In a loop of this target sits an arginine that an antibody can grip from several sides at once, by charge, by hydrogen bond and by the flat face of an aromatic ring. The target is a BON domain-containing protein from Gemmataceae, and the binder is an antibody Fv. Structures and outcomes alike are computed, read from a model's view of the interface, and nothing here is measured.

Target: MLHTPTGPVHVLPAHAAEPESTALLLAADIRLRHRGLLRELCIEVRDGGAVLHGHAVSYYGKQMALHEARRIGIAVVANRIVVDH
Starting antibody, heavy chain then light chain: VH: EVQLVESGGDLVKPGGSLKLSCAASGFTFSNSVMSWVRQTPDKRLEWVATILSVNGETYYPDTVKGRFTISRDNAKNTLYLQMSSLKSEDTAMYYCTRARLSLILGGLTLEYWGQGTSVTVSS VL: NIMMTQSPSSLAVSAGEKVTMNCKSSQSLLDEFENINYLAWYQQKPGQSPKLLIYWASTRESGVPDRFTGSGSGTDFTLTISSVQTEDLAVYYCHQDYNFDPQTFGGGTKLEIK

Here is the predicted structure of the unmutated complex.
């Protein structure tokens, strides 16, 4: 059983069955569009927005994850994706 | 018990229009990436359209871009394919499909397929 | 676009025999960072819709018998049926979603049982 975050997430509908499930679907959609750039992408839901976590193959990959999240309406307050070297 | 039931296939003349429907049940429709895949008479499979779950973005191959529109009505659990400017090469069995959505599995693996609806475009 | 080429186009074997069929992509389907090959195999029996057998090149879908094995990586993939059963009469398709726009399928391999 997943615990639902209670904070607002800009793109998550108020009526979503599970807010945590929606964040996971958003991460999956971003990975789907950008093969080879990201692994373990995770969107942490907080009051006031979302924090991006995971690994990127390059700074371009980290920036692309942020771009995609904002394009679909996620209010990103921090990008904590680690660039692997 | 996932079910996908397509309808609306018909015989139409070239240049005509047709709207296909896919009634979905047994899963959370609004969270699902949905696609249409067609099978031509020579048994080849061709991807036709995808609609993403979160932002509703749509994607089409060049063969149908500008002529076909995928859409969904989450309140009715129904997927649609509006087809226009139909050509004889659009003759096929049209399948409604759902991608398996799992955190671990990801991707567009087409786990569930309907039975299909037949479209024939002929003079 | 990623082209998918299957071989052979058809084959016929006796029940109990081992069958190997191949799928080749025009570019790599391996996401080296995630270490996932975005390749799936589908089975279509006569008069039926396609059914998922294998995803990520080698992971069997739930309910798929152990006799079905997917293998390969990058551009070369194999579906093996270790001991063919009469109900395995079908056309087998490979599919890539490394590029989901467009996703592409192989032309299929028709398996007949003598």
């Amino acid at each position: 059983m997943l615990h639902t975050p209670t904070g607002p997430v800009h793109v998550l509908p108020a009526h979503a069955a599970e807010p945590e499930s929606t964040a996971l679907l958003l991460a999956a959609d971003i990975r789907l569009r950008h093969r080879g750039l990201l692994r373990e992408l995770c969107i942490e839901v907080r009051d006031g927005g979302a924090v991006l976590h995971g690994h990127a193959v390059s700074y371009y990959g980290k920036q692309m994850a942020l771009h995609e999240a904002r394009r679909i309406g996620i209010a990103v307050v921090a990008n904590r994706i680690v660039v692997d070297h | 018990e996932v079910q996908l039931v397509e309808s609306g296939g018909d015989l139409v003349k070239p240049g005509g229009s047709l709207k296909l429907s896919c009634a979905a049940s047994g899963f959370t429709f609004s969270n699902s990436v949905m696609s249409w895949v067609r099978q031509t008479p020579d048994k080849r499979l061709e991807w036709v359209a995808t609609i993403l779950s979160v932002n509703g973005e749509t994607y089409y191959p060049d063969t149908v871009k500008g002529r076909f529109t995928i859409s969904r009505d989450n309140a009715k659990n129904t997927l649609y394919l509006q087809m226009s400017s139909l050509k004889s090469e659009d003759t096929a069995m049209y399948y409604c499909t759902r991608a398996r959505l799992s955190l671990i599995l990801g991707g567009l693996t087409l786990e569930y397929w309907g039975q299909g609806t037949s479209v024939t475009v002929s003079s | 676009n990623i082209m998918m080429t299957q071989s052979p186009s058809s084959l016929a074997v006796s029940a109990g025999e081992k069958v190997t069929m191949n799928c080749k992509s025009s570019q790599s389907l391996l996401d080296e960072f995630e270490n996932i090959n975005y390749l799936a195999w589908y089975q279509q029996k006569p008069g039926q819709s396609p059914k998922l057998l294998i995803y990520w090149a080698s992971t069997r879908e739930s309910g798929v018998p152990d006799r079905f094995t997917g293998s390969g990586s990058g551009t070369d993939f194999t579906l093996t049926i270790s001991s063919v059963q009469t109900e395995d009469l079908a056309v087998y398709y490979c599919h890539q979603d490394y590029n989901f726009d467009p996703q592409t399928f192989g032309g299929g391999t028709k398996l007949e049982i003598k």

Numbering runs sequentially along each chain. The arginine is target Arg35. In the starting model, light-chain Tyr38, Asp97 and Tyr98 all meet it, while the heavy chain lies mostly over nearby helices. Each variant below is compared with the parent, meaning the best design so far.

Take two edits together: heavy-chain p.Ser53Val, in the second CDR, and light-chain p.Tyr38Phe, in the first. Ser53 has no lasting contact with the target. Tyr38 hydrogen-bonds to target Arg35 and packs against it. Up, down, or flat: predicted binding after this pair?

Result: Down, by prediction, so the parent stays as it is. The model places neither new side chain with confidence. Phenylalanine keeps the ring but has no hydroxyl, so a lost hydrogen bond to Arg35 is a plausible reason.

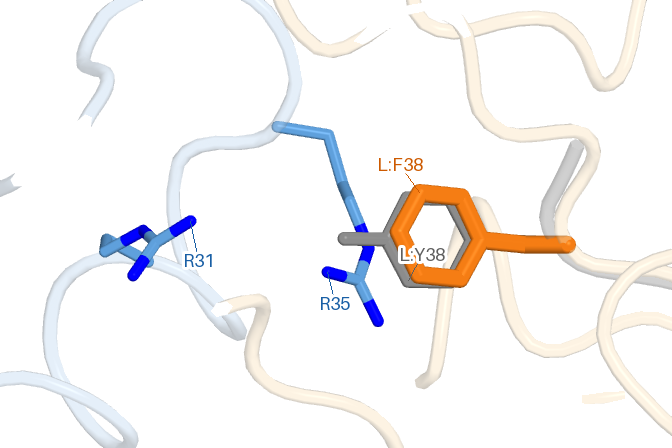
Light-chain p.Tyr38Phe, with the old side chain in gray, the new one in orange, and target Arg31 and Arg35 in blue. Here and below, any dashes link polar atoms that lie close in one sampled model; the text counts only contacts that most of the models share.

Now the heavy chain alone, with p.Asn55Thr in the second CDR and p.Ile104Ser in the third. Asn55 packs against target Ile72, and Ile104 has no stable partner. What's this pair likely to do to binding?

Result: Likely enhance it, the model predicts, and both edits join the parent. Thr55 still packs on Ile72, and Ser104 makes slight contact with Arg31. Threonine's methyl group may suit Ile72 better than asparagine's amide, though the two edits can't be told apart.

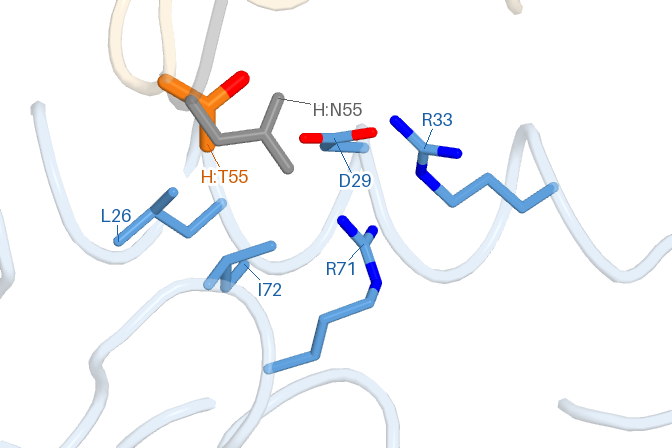
Heavy-chain p.Asn55Thr, near target Leu26, Asp29, Arg33, Arg71 and Ile72.

The next variant has heavy-chain p.Asn31Tyr, p.Glu57Gln and p.Leu101Val, plus light-chain p.Phe33Val. Asn31 packs on target Leu25, and Leu101 on Ala28. Glu57 forms salt bridges with Arg33 and Arg71, though Asp29, also negative, is close by. Phe33 fills a pocket lined by Leu37, Leu38, Arg39, His55, Ala56, Val57 and Asp84. Could you describe how this variant fares against the parent?

Result: It fares far worse in the prediction, and the parent is kept. None of the four new side chains has a dependable position. Valine is much smaller than phenylalanine and probably leaves the pocket underfilled, but the loss belongs to the whole set.

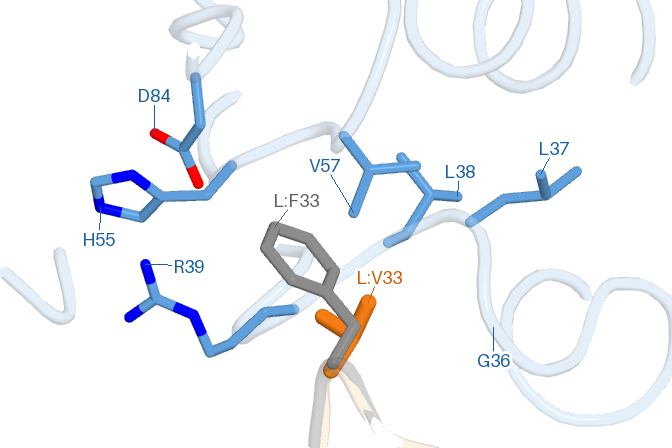
Light-chain p.Phe33Val, near target Gly36, Leu37, Leu38, Arg39, His55, Val57 and Asp84.

Consider heavy-chain p.Ser53Asn with light-chain p.Asp31Asn. Ser53 only grazes target Leu25, while the side chain of Asp31 hydrogen-bonds to the backbone of Gly36. Would these edits help or hurt the interaction with the target?

Result: Hurt, and by a large predicted margin, so neither is kept. Both asparagines are modelled without a clear placement. Asn31 stays polar but gives up a negative charge, which may matter beside so many target arginines.

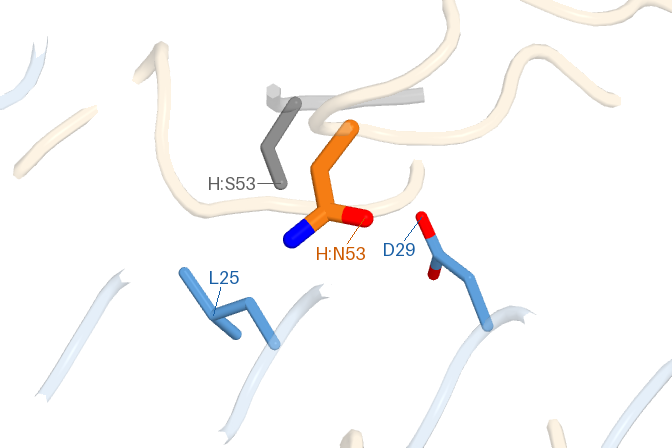
Heavy-chain p.Ser53Asn, near target Leu25 and Asp29.

Four edits come next: heavy-chain p.Thr55Leu and p.Gly107Asp, and light-chain p.Glu34Asp and p.Asp101Pro. Thr55 packs on target Ile72, and Gly107 lightly touches Arg35. Glu34 forms a salt bridge with Arg31 and packs on Arg39. Asp101 has no lasting contact. Up, down, or flat: binding after these edits?

Result: Down, and far down by prediction, with the parent unchanged. No new side chain settles in the model. Aspartate keeps the charge of Glu34 on a shorter chain, so it may reach Arg31 less well, but any of the four could be to blame.

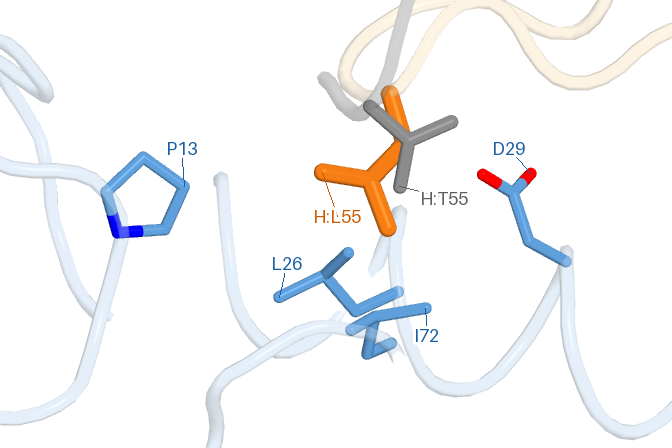
Heavy-chain p.Thr55Leu, near target Pro13, Leu26, Asp29 and Ile72.

Two light-chain edits follow, p.Phe33Tyr and p.Asp97Gly. Phe33 sits in its pocket between Leu37 and Asp84 of the target. Asp97, in the third CDR, pairs with Arg35 through a salt bridge and a backbone hydrogen bond. What are they likely to do to binding?

Result: Likely diminish it, with a large predicted drop, so the parent stands. Neither replacement is placed reliably. Glycine has no side chain to offer Arg35 a charge, which is one likely cause, while the added hydroxyl of Tyr33 can't be judged separately.

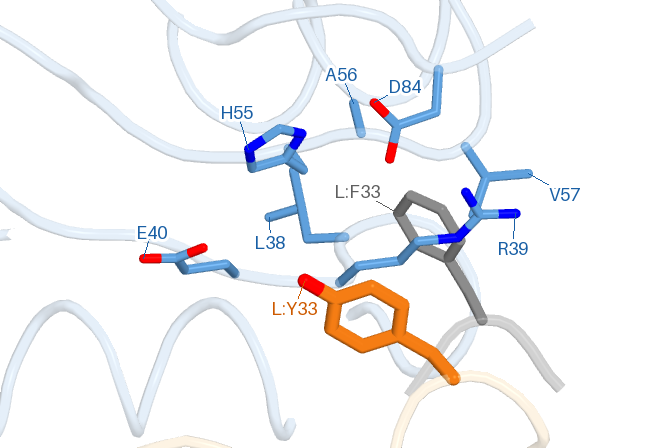
Light-chain p.Phe33Tyr, near target Leu38, Arg39, Glu40, His55, Ala56, Val57 and Asp84.

This variant joins heavy-chain p.Val54His, p.Leu103Phe and p.Leu105Lys to light-chain p.Tyr38Gln. Val54 packs on target Leu25 and Leu26, and Leu103 on Leu24. Leu105 hydrogen-bonds to Arg31 through its backbone, and Tyr38 holds Arg35 as before. Could you say, briefly, how it fares against the parent?

Result: It fares far worse, the model predicts, and nothing is carried forward. All four new residues lack a trustworthy position. Lys105 brings a positive charge close to Arg31, which probably repels it, though the other edits may cost as much.

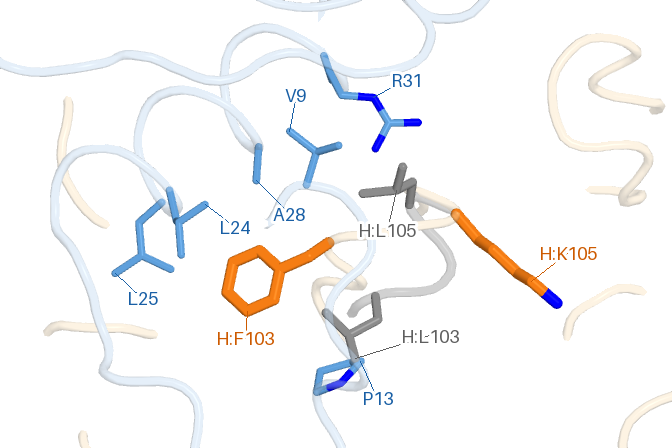
Heavy-chain p.Leu103Phe and p.Leu105Lys, near target Val9, Pro13, Leu24, Leu25, Ala28 and Arg31.

Two small edits in the third heavy-chain CDR come next, p.Leu101Ile and p.Gly106Ala. Leu101 packs on target Ala28, and Gly106 just brushes Arg35. Would they help or hurt the interaction?

Result: Help, by prediction, and both enter the parent. Ile101 loses its stable contact, but Ala106 packs on Arg31 and its backbone hydrogen-bonds to Arg35. The extra methyl group of alanine may give this stretch of the loop something to pack with.

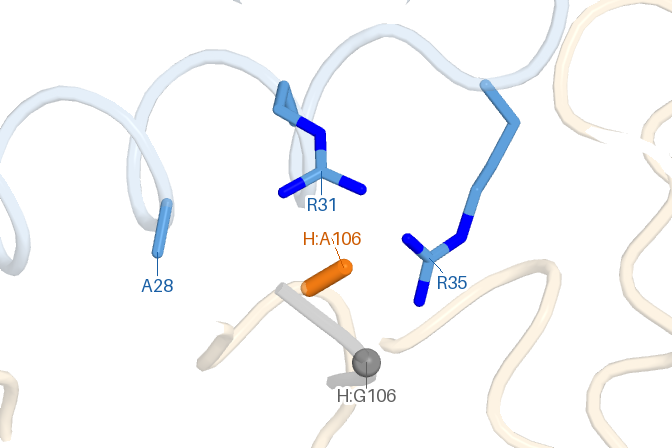
Heavy-chain p.Gly106Ala, near target Ala28, Arg31 and Arg35.

Now heavy-chain p.Val54Ile meets three light-chain edits, p.Glu34Leu, p.Tyr38Asp and p.Asp97Gln. Val54 packs on target Thr22, Leu25 and Leu26. Glu34 has its salt bridge with Arg31, and Tyr38 and Asp97 both hold Arg35. Up, down, or flat: binding after these edits?

Result: Down, with a large predicted loss, and the parent remains. The model is unsure of every new side chain. Leu34 and Gln97 remove two negative charges that faced arginines, a likely part of the cost.

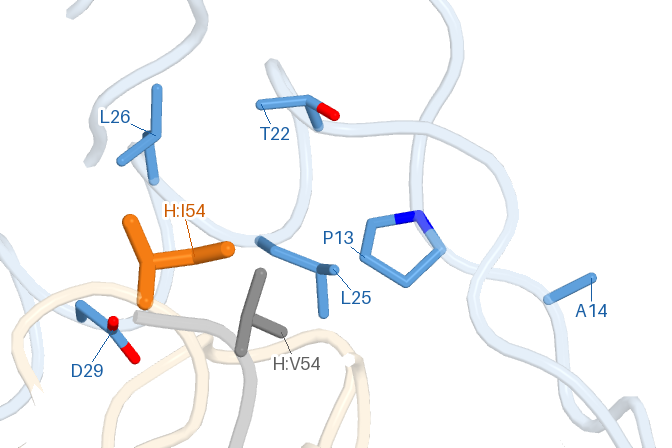
Heavy-chain p.Val54Ile, near target Pro13, Ala14, Thr22, Leu25, Leu26 and Asp29.

Heavy-chain p.Glu57Asp is paired with light-chain p.Phe100Val. Glu57 bridges target Arg33 and Arg71, and Phe100 packs on Leu32 and Arg33. What's the pair likely to do to binding?

Result: Likely diminish it, and strongly, in the model's estimate, so the parent is kept. Asp57 still bridges both arginines, while Val100 makes only slight contact with Leu32. These contacts don't show which edit is at fault, or why the drop is so large.

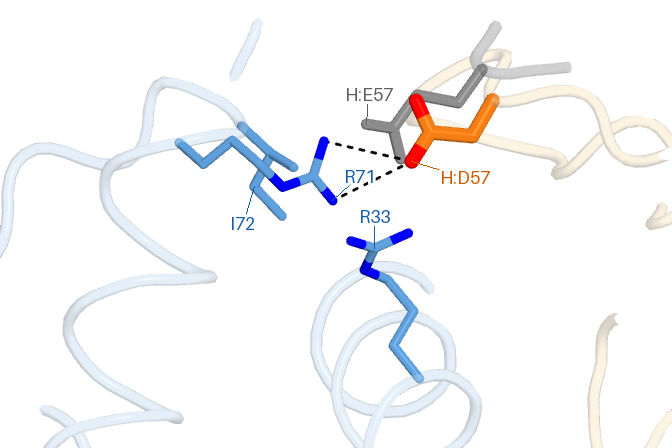
Heavy-chain p.Glu57Asp, near target Arg33, Arg71 and Ile72.

Next, heavy-chain p.Leu105Val and light-chain p.Glu34Trp. Leu105 lightly touches target Ala28 and Asp29, and Glu34 has its salt bridge with Arg31. Could you describe how this variant compares with the parent?

Result: It fares far worse by prediction, and the parent holds. Trp34 hydrogen-bonds to the backbone of Arg39 and packs on Glu40, and heavy-chain Ser53 gains hydrogen bonds to Asp29. Yet light-chain Asp31 loses Gly36, and Phe33 loses Leu37. Tryptophan cannot replace the charge that paired with Arg31, which may outweigh the gains.

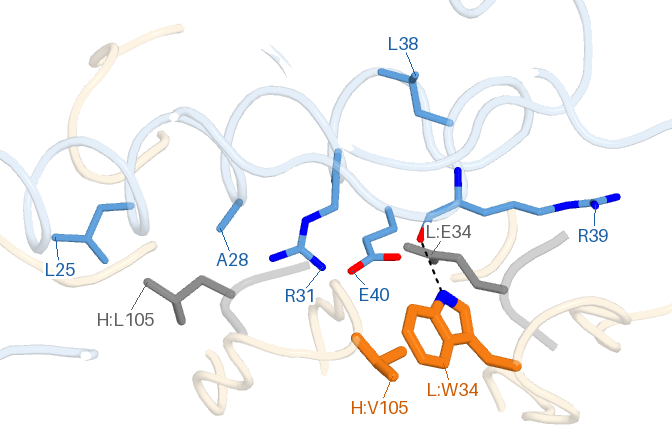
Light-chain p.Glu34Trp and heavy-chain p.Leu105Val, near target Leu25, Ala28, Arg31, Leu38, Arg39 and Glu40.

Four edits again: heavy-chain p.Leu52Phe and p.Tyr59Phe, with light-chain p.Tyr38Gln and p.Tyr98Asn. Leu52 packs on target Asp29, and Tyr59 grazes Arg33. Tyr38 and Tyr98 both pack on Arg35, Tyr38 adding a hydrogen bond and Tyr98 a backbone one. Would these help or hurt?

Result: Hurt, with a large predicted loss, and none is kept. No replacement finds a definite place. Two aromatic rings beside Arg35 are gone, which probably weakens the hold on it.

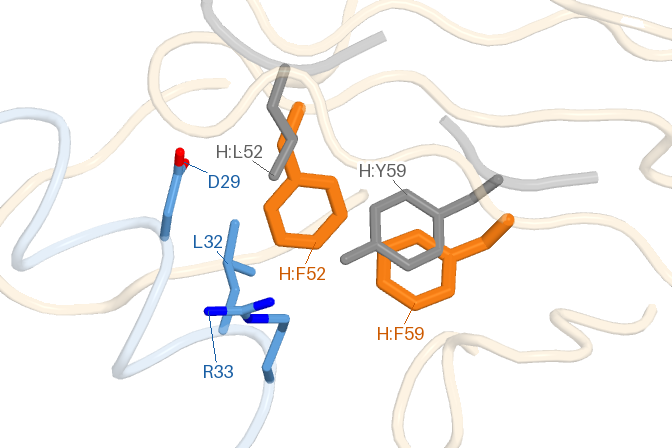
Heavy-chain p.Leu52Phe and p.Tyr59Phe, near target Asp29, Leu32 and Arg33.

Heavy-chain p.Asn31Tyr returns, now with light-chain p.Glu34Asp alone. Asn31 packs on target Leu25, and Glu34 pairs with Arg31. Up, down, or flat: binding after this pair?

Result: Down, far down in the prediction, with the parent untouched. Neither residue is confidently positioned. Tyrosine is much bulkier than asparagine and may not fit beside Leu25, but the shortened acid is an equal suspect.

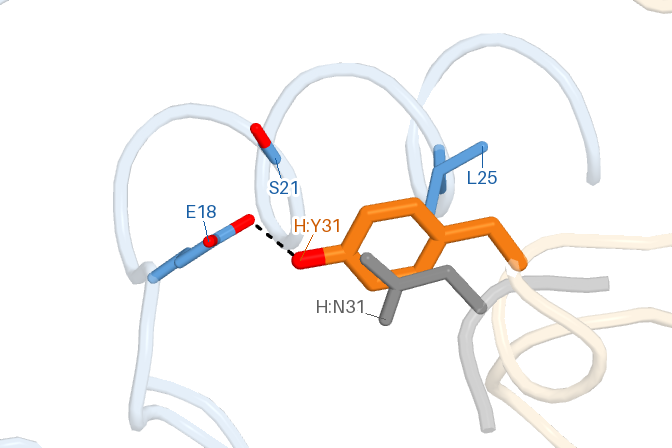
Heavy-chain p.Asn31Tyr, near target Glu18, Ser21 and Leu25.

Heavy-chain p.Leu52Phe and light-chain p.Tyr38Gln also come back, this time as a pair. Leu52 packs on target Asp29, and Tyr38 packs on and hydrogen-bonds to Arg35. What are they likely to do to binding?

Result: Likely diminish it, again by a large predicted margin, so the parent stays. Phe52 packs on Asp29, Leu32 and Arg33, more than leucine did. Gln38 still packs on Arg35 but without the hydrogen bond, a likely weakness. The pair is evidently enough for a large drop, even with Tyr59 and Tyr98 intact.

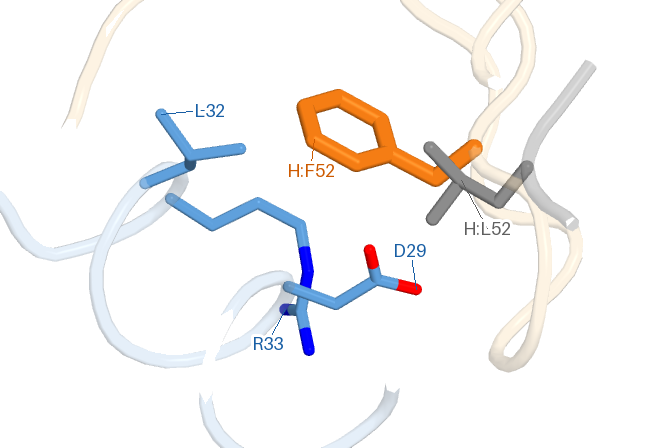
Heavy-chain p.Leu52Phe, near target Asp29, Leu32 and Arg33.

Heavy-chain p.Val54Ser now joins light-chain p.Phe33Tyr, p.Tyr38Arg and p.Phe100Met. Val54 packs on target Thr22, Leu25 and Leu26, and Phe100 on Leu32 and Arg33. Phe33 fills its pocket, and Tyr38 holds Arg35. Could you say, in brief, how this variant fares against the parent?

Result: It fares far worse, the model predicts, and the parent is unchanged. All four side chains are left without a firm position. Arg38 sets a positive charge against Arg35, so repulsion is a likely contributor.

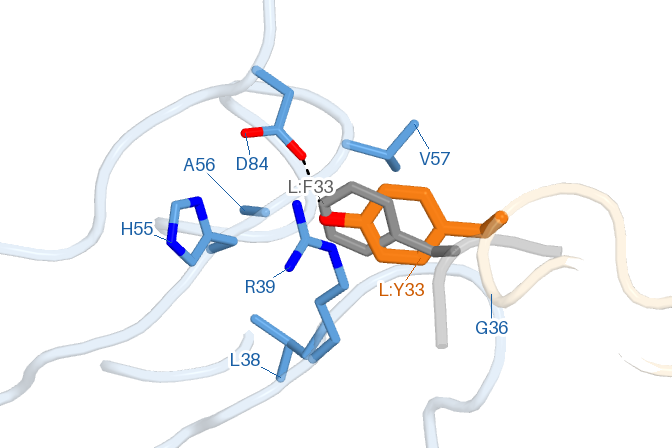
Light-chain p.Phe33Tyr, near target Gly36, Leu38, Arg39, His55, Ala56, Val57 and Asp84.

Consider heavy-chain p.Ile101Leu, which restores the starting residue, and p.Gly107Tyr, with light-chain p.Phe100Val and p.Pro102Ser. Ile101 and Pro102 have no lasting contacts. Gly107 brushes target Arg35, and Phe100 packs on Leu32 and Arg33. Would these edits help or hurt the interaction with the target?

Result: Help, by prediction, and all four are carried forward. Tyr107 lightly touches Leu32 and Arg35, Val100 touches only Leu32, and heavy-chain Asn31 gains a hydrogen bond to His15. Tyr107 may make up for some of the bulk lost at position 100, but the contacts are too slight to settle it.

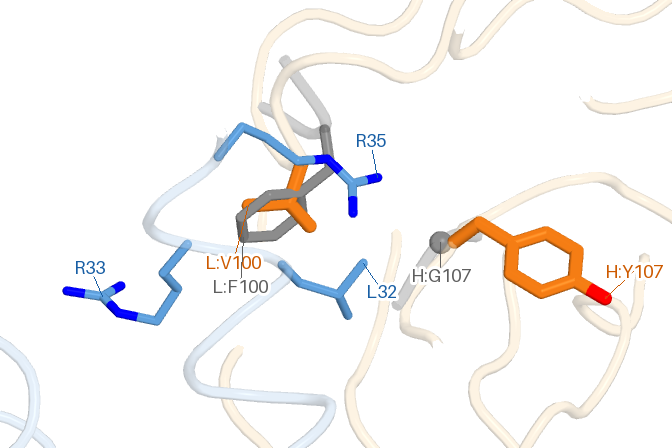
Light-chain p.Phe100Val and heavy-chain p.Gly107Tyr, near target Leu32, Arg33 and Arg35.

That last variant is the overall best, predicted to be far better than the start, with moderate confidence in its interface. It differs from the start by heavy-chain Thr55, Ser104, Ala106 and Tyr107, and light-chain Val100 and Ser102.

Best design, heavy chain then light chain: VH: EVQLVESGGDLVKPGGSLKLSCAASGFTFSNSVMSWVRQTPDKRLEWVATILSVTGETYYPDTVKGRFTISRDNAKNTLYLQMSSLKSEDTAMYYCTRARLSLSLAYLTLEYWGQGTSVTVSS VL: NIMMTQSPSSLAVSAGEKVTMNCKSSQSLLDEFENINYLAWYQQKPGQSPKLLIYWASTRESGVPDRFTGSGSGTDFTLTISSVQTEDLAVYYCHQDYNVDSQTFGGGTKLEIK

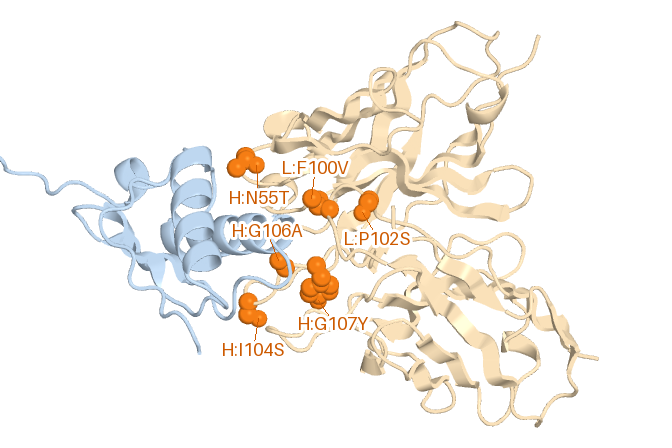
The whole complex, with the target in pale blue, the binder in pale orange, and the side chains that differ from the start as orange spheres.

What, then, does this target want from a binder? Above all, the predictions favor meeting its arginines with acids and aromatic rings. On the light chain, Tyr38 and Tyr98 pack on Arg35 while Asp97 supplies the charge, and every variant that changes any of them is predicted to lose. Glu34 faces Arg31, and aspartate, leucine and tryptophan all fail there. Phe33 suits its pocket, where valine and tyrosine both appear in losing sets. On the heavy chain, Glu57 serves Arg71, and a compact, greasy Val54 suits Leu25 and Leu26.

The predictions also favor small changes in the heavy chain: threonine against Ile72, and alanine at position 106. Position 100 of the light chain is less clear, since valine appears in one losing set and one winning set. What to avoid is positive charge near Arg31 or Arg35, and swaps that give up an acid or a ring there. Every variant combines edits, so these lessons are well-supported suspicions rather than isolated effects.